The target is the spore coat protein of Desulfosporosinus, or possibly one domain of it.

Target sequence: MAKQNELTTHEMLELHEILCNETLGIKKIESMISIVKDQELASYIKNNVTARREKLKGFQDLVFDKTLQ

Starting nanobody, numbered sequentially along the chain: DVQLVESGGGLVHPGGSLRLSCAASGRTFDIIIMGWFRQAPGKDREFVAAITDVTDSTYYADSVQGRFTISRDNDKNSVYLQMNSLKPEDTAVYYCAADTAFPLSPRPSAFAYWGRGTQVTVSS

Computed backbone of the complex, before any changes:
């Protein structure tokens, strides 16, 4: 298989959209946590958001090395 | 529908420090990146630093790496630029910028929202 290539313009745009959508998704969930009355559910959501944030950061760091220079 | 207002500029000796602030207002929920550009007389506007929402990832131009620190306030739609070890070459109008998408490049054209700028002058 060919060695890892530079991202094409199309791939960069698709990754950019994925990063934007995940960022906004996390923001939306965070804005709603305060209205969740069930304490167990609120804790589950907070833990899920924390995990998603860490994955997003790793993904973003890889993409930014190729887009925002 | 988004307004950015910079503050904190001024005159400072070489080796000194300044802290710039940028407050965002209006429809700010969709902003996912904020940062700073600067424009010296006779030069193009150039990227200085940016910080992302959610992840707080930071990015710096090579010319300011290690001397400038970008941060943001979790309780406010504000970003800050701590500028240390200032040099005459840092003299410029500093602009706050923001966007609702991650930019493909650190060019001014990749950012949708801009402040009016604040002057920073580093001189004896």

No experiment stands behind these structures or binding outcomes; all are computed predictions.

The first mutant is Val54Ile, in the binder's CDR2, where valine packs against the target's Thr23, Ile26, Lys27 and Arg53. Computed against the starting sequence, it is negative for binding. Isoleucine keeps all these contacts and the backbone hydrogen bond to Arg53, though the binder's Pro106 loses touch with the target's Gln69. Valine may already fill this site.

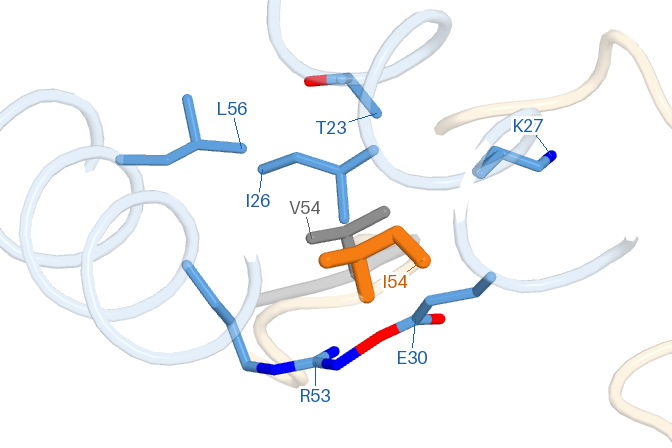
Val54Ile near the target's Thr23, Ile26, Lys27 and Arg53, with the old side chain gray, the new one orange and target residues blue. Dashes in these pictures mark polar contacts in a single prediction; a bond that most other predictions lack is treated as absent in the text.

The next mutant pairs Val54Ile with Ala101Phe in CDR3, where alanine only grazes the target's His16 and Cys20. It is predicted to engage the target less strongly than the parent sequence. Phe101 packs on both residues, but Ile54 loses the target's Thr23. Isoleucine's apparent cost is not recovered.

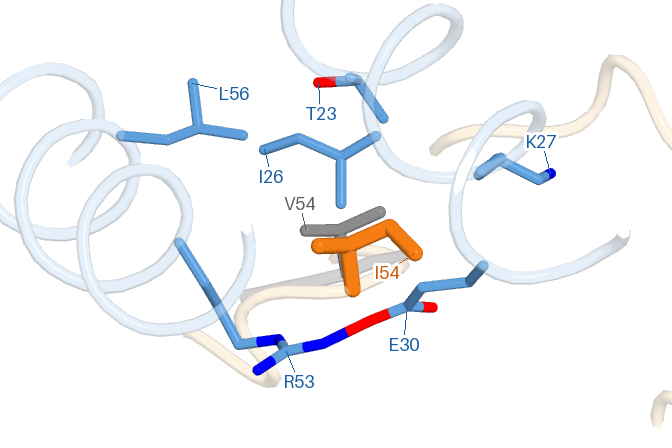
Val54Ile beside the target's Thr23, Ile26, Lys27 and Arg53.

Thr55Trp and Phe102Trp come together. In CDR2, Thr55 lies against the target's Leu56 and Lys57 and hydrogen-bonds to Gln60; in CDR3, Phe102 packs on Leu19, Cys20, Gln60 and Phe64. Were the binder to take on both, the expected result would be a large loss of binding. No reliable placement emerges for either tryptophan. Crowding is plausible, but neither can be singled out.

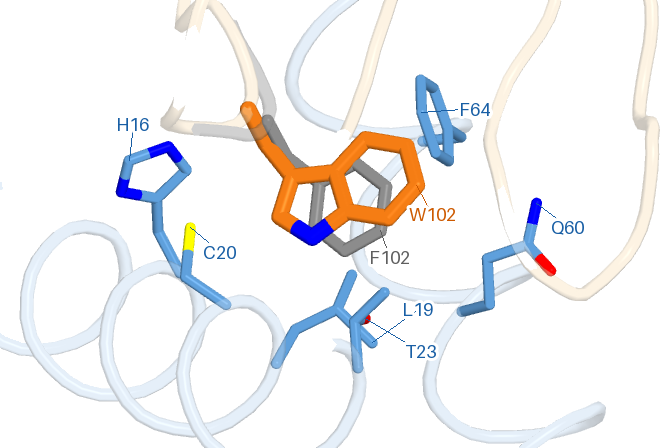
Phe102Trp with the target's His16, Leu19, Cys20, Gln60 and Phe64.

Ala101Phe is now tried alone, replacing the alanine that brushes the target's His16 and Cys20. The model says it leaves the interface about as strong as before. The ring packs on Cys20, and the binder's Tyr59 gains a hydrogen bond to the target's Asp61. There seems to be room for bulk here, but little reward.

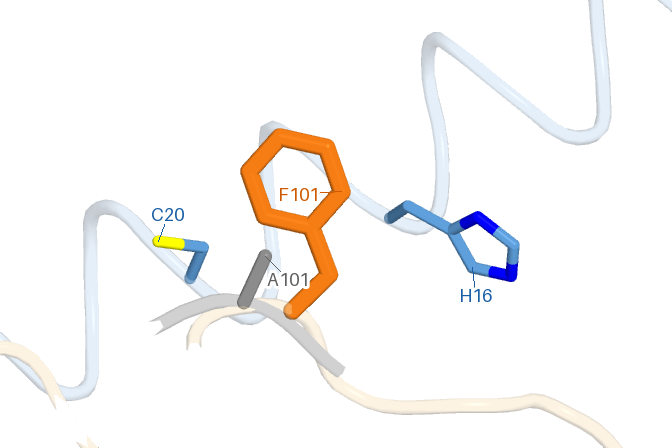
Ala101Phe beside the target's His16 and Cys20.

Pro106Leu replaces a CDR3 proline resting on Leu68 and Gln69, at the target's C-terminal end. Against the parent sequence, the computed effect on binding is positive. Leucine packs only on Leu68, so added contact is not the explanation; removing proline's backbone constraint may let the loop settle better. This mutant becomes the parent sequence.

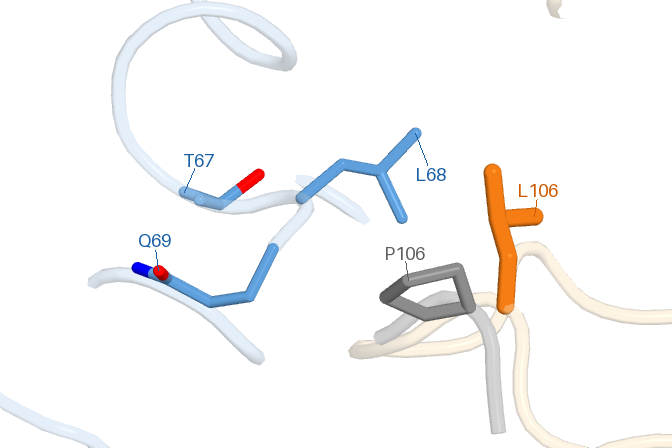
Pro106Leu near the target's Thr67, Leu68 and Gln69.

Leu104Met alters a CDR3 residue that lies on the target's Leu13. The variant is predicted to engage the target about as strongly as the parent sequence. Methionine reaches Met12 and His16 as well, while the binder's Phe102 loses its backbone hydrogen bond to His16. The changes may offset each other, and leucine stays.

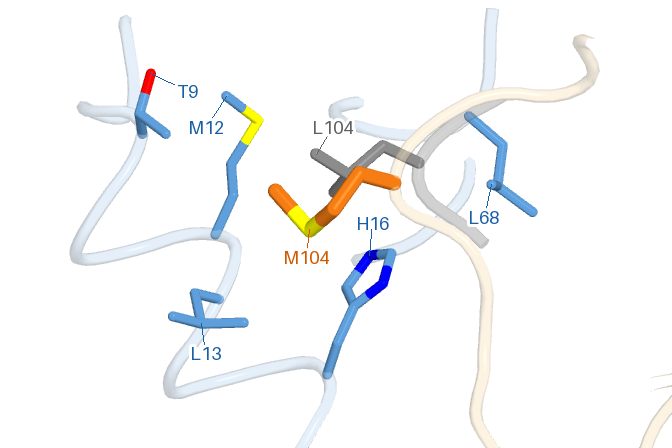
Leu104Met with the target's Met12, Leu13 and His16.

Phe29Glu changes a CDR1 ring that packs along the target's Lys27 and Lys28. With it, the binder would be expected to lose a great deal of binding. The backbone hydrogen bond to Lys27 survives, but the packing goes and no salt bridge forms. These lysines apparently serve better as a greasy surface, through their methylene groups, than as charge partners for this position.

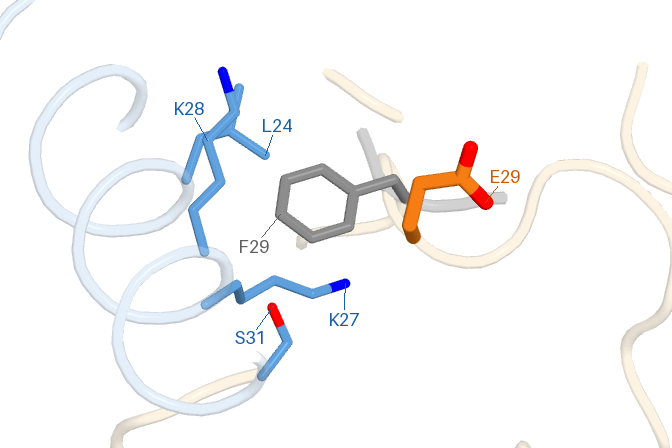
Phe29Glu beside the target's Lys27 and Lys28.

Asp53Ala removes a CDR2 carboxylate that lies against the target's Lys27 and forms a salt bridge with it. The model says this weakens the interface. Alanine makes only a glancing contact with Thr23. From this position, then, pairing with the lysine's charge probably does contribute.

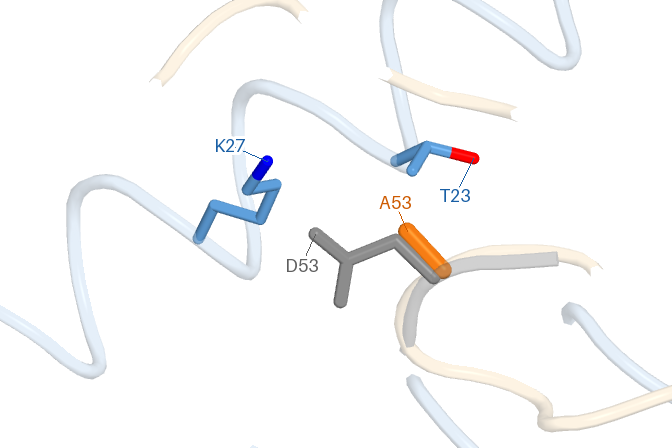
Asp53Ala with the target's Thr23 and Lys27.

Leu104Ala trims the side chain resting on the target's Leu13. Computed against the parent sequence, it is essentially flat for binding. Alanine merely skims Met12, His16, Thr67 and Leu68, and the binder's Phe102 again loses its bond to His16. With both methionine and alanine tolerated, this side chain seems to contribute little. Leucine is retained.

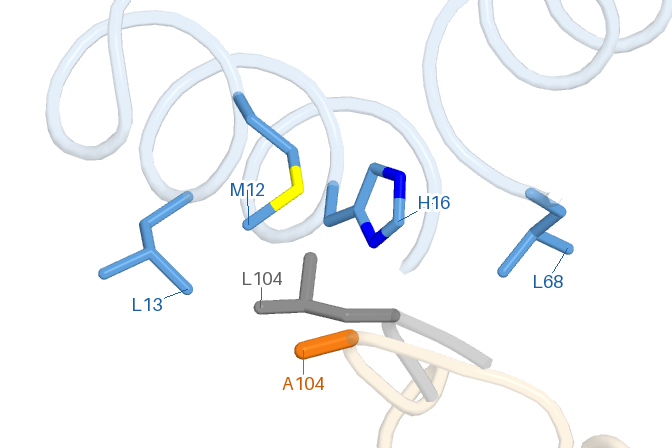
Leu104Ala near the target's Met12, Leu13, His16 and Leu68.

The next mutant combines Phe29Tyr, at the ring on the target's Lys27 and Lys28, with Thr55Val, at the hydroxyl bonded to Gln60. Its predicted engagement is far weaker than that of the parent sequence. Tyrosine keeps the backbone bond but loses the lysine packing; valine still touches Leu56 and Lys57 but has no hydroxyl to offer Gln60. Either loss could be responsible.

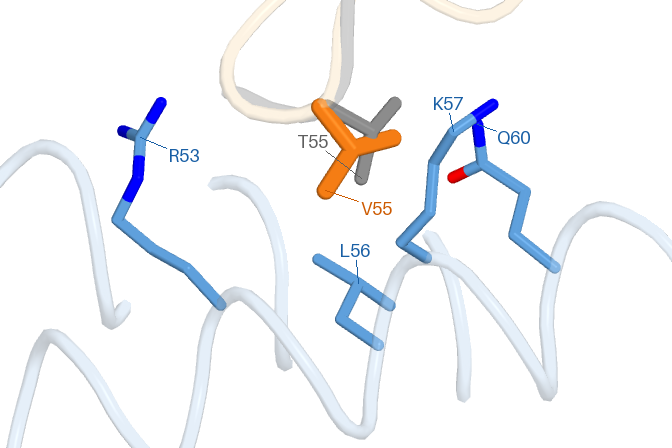
Thr55Val with the target's Leu56, Lys57 and Gln60.

Thr52Asp replaces another CDR2 threonine that hydrogen-bonds to the target's Gln60. Were the binder to adopt it, a severe loss of binding would be expected. The aspartate cannot be placed with confidence. A charge may be costly to bury where a neutral hydroxyl fits, though there is no dependable geometry to confirm that.

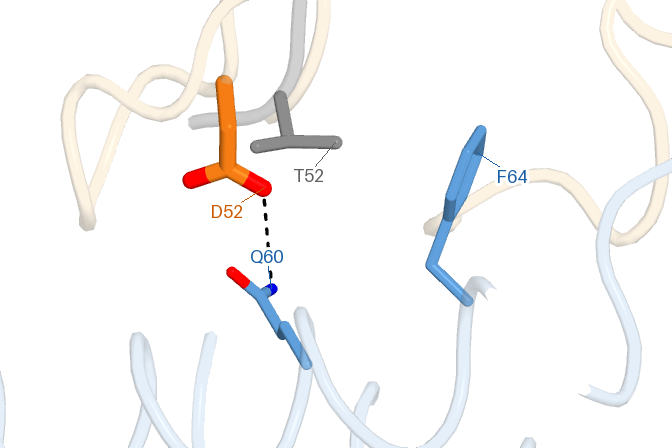
Thr52Asp near the target's Gln60 and Phe64.

Ile32Asp and Asp53Tyr are made together. Ile32, in CDR1, covers the target's Cys20, Thr23 and Leu24, while Asp53 pairs with Lys27. The model has the interface weakening sharply. Neither new residue has a trustworthy position. Putting charge on a largely nonpolar patch and removing a salt bridge are both plausible causes.

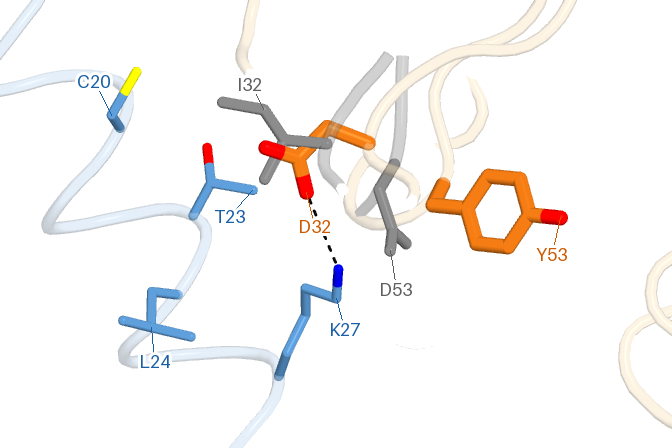
Ile32Asp and Asp53Tyr with the target's Cys20, Thr23, Leu24 and Lys27.

Thr55Leu comes with Ser57Asn, also in CDR2. The threonine hydrogen-bonds to the target's Gln60, and the serine to Lys57, Gln60 and Asp61. Relative to the parent sequence, the computed effect is strongly negative. Leucine packs on Leu56, Lys57 and Gln60, asparagine hardly meets the target, and all those hydrogen bonds disappear. This polar patch seems to suit short hydroxyl side chains, although the two effects cannot be separated.

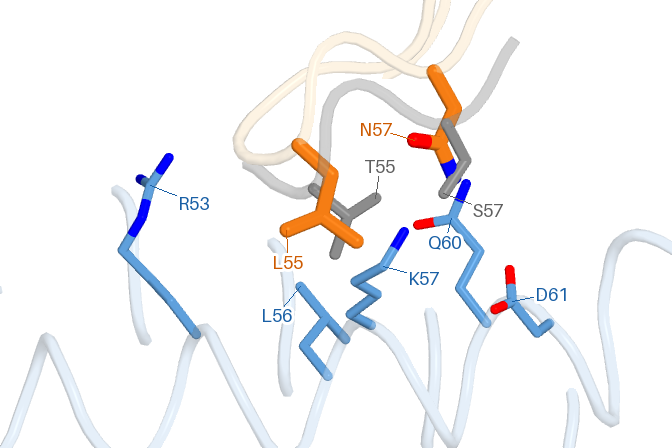
Thr55Leu and Ser57Asn beside the target's Leu56, Lys57, Gln60 and Asp61.

Ser57Tyr and Phe102His change that same serine and the ring now lying on the target's His16, Leu19, Cys20 and Phe64. The variant is predicted to bind much less strongly than the parent sequence. Tyrosine packs broadly, but of serine's hydrogen bonds it keeps only the one to Asp61. Histidine gains a bond to Thr23 while giving up packing on His16 and Phe64. The new contacts apparently fail to replace the old, with blame unresolved between the substitutions.

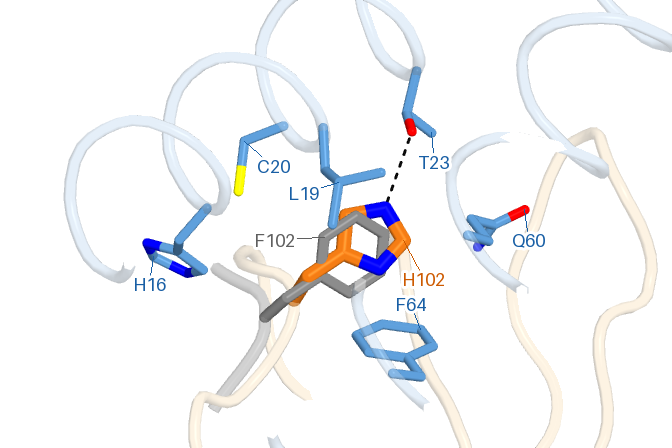
Phe102His with the target's His16, Leu19, Cys20, Thr23 and Phe64.

Asp99Glu is combined with Ala101Phe, at two CDR3 positions that make no persistent target contact in the parent sequence. Taking on both would be expected to improve binding. Neither new side chain holds a steady contact either, but the binder's Leu104 gains a backbone-to-backbone hydrogen bond with the target's Gln69, suggesting an effect through loop shape. Ala101Phe was neutral before Pro106Leu and Asp99Glu is untested alone, so the credit belongs to the pair. Both enter the parent sequence.

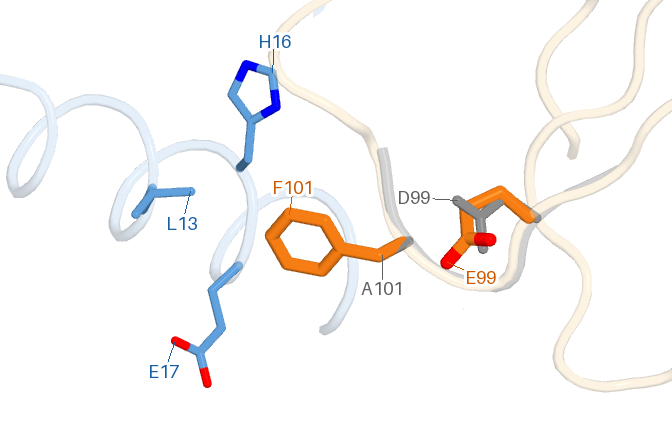
Asp99Glu and Ala101Phe near the target's Leu13, His16 and Glu17.

Leu106Ile swaps in an isomer where leucine now just brushes the target's Gln69. The model says the interface becomes much weaker. Isoleucine actually packs on Leu68, so contacts do not account for this. Its branch next to the backbone may restrict the loop, as proline perhaps did.

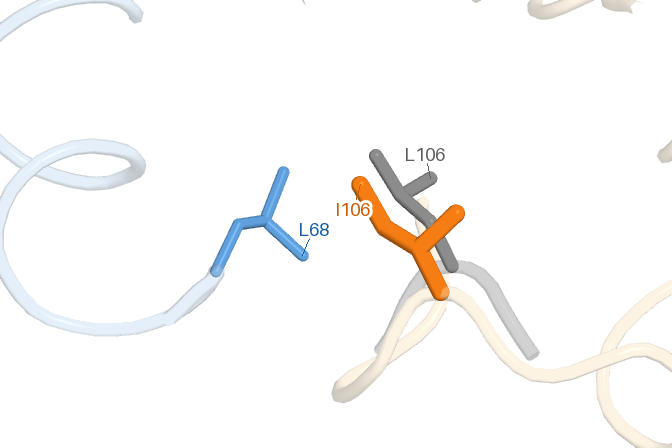
Leu106Ile beside the target's Leu68.

Phe102Leu replaces the ring covering the target's His16, Leu19, Cys20 and Phe64. Computed against the parent sequence, it is heavily negative for binding. Leucine keeps the other three contacts but loses both the packing and the backbone hydrogen bond with His16, and the bond between the binder's Leu104 and the target's Gln69 also goes. Hydrophobicity alone seems insufficient; phenylalanine's size and flat shape probably matter too.

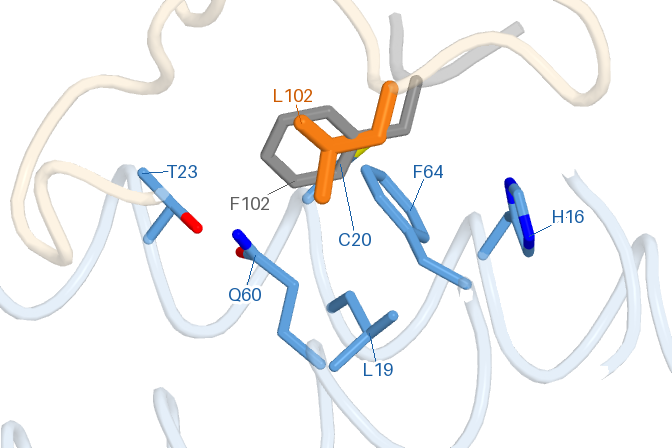
Phe102Leu with the target's His16, Leu19, Cys20 and Phe64.

The best design carries Asp99Glu, Ala101Phe and Pro106Leu, all in CDR3. It is predicted to bind far better than the starting nanobody, with moderate confidence in the modelled interface.

Final sequence: DVQLVESGGGLVHPGGSLRLSCAASGRTFDIIIMGWFRQAPGKDREFVAAITDVTDSTYYADSVQGRFTISRDNDKNSVYLQMNSLKPEDTAVYYCAAETFFPLSLRPSAFAYWGRGTQVTVSS

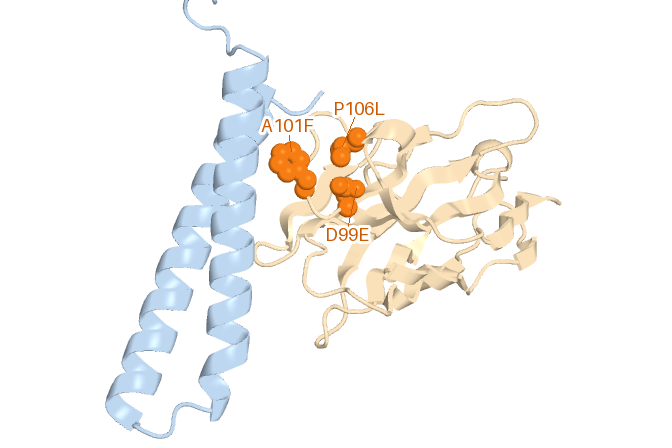
The whole final complex, with the target pale blue, the binder pale orange and the side chains that differ from the start as orange spheres.

Against this largely helical surface, the predictions favor phenylalanine at binder position 102, spanning the target's His16, Leu19, Cys20 and Phe64, and another at 29, along Lys27 and Lys28. They favor Asp53 as the salt-bridge partner of Lys27, compact Val54 beside it, and Thr52 bonded to Gln60. Evidence from paired substitutions also supports keeping nonpolar Ile32 over the target's Leu24 and the small hydroxyls of Thr55 and Ser57 around Gln60. Position 104 is permissive, and its backbone reaches the target's Gln69.

The predicted gains come from CDR3 residues that barely meet the target and probably shape the loop: leucine at 106, and Glu99 with Phe101. The predictions argue against acidic residues at 29 or 52, isoleucine at 54 or 106, leucine at 102 and, less certainly, trading the CDR2 hydroxyls for bulk.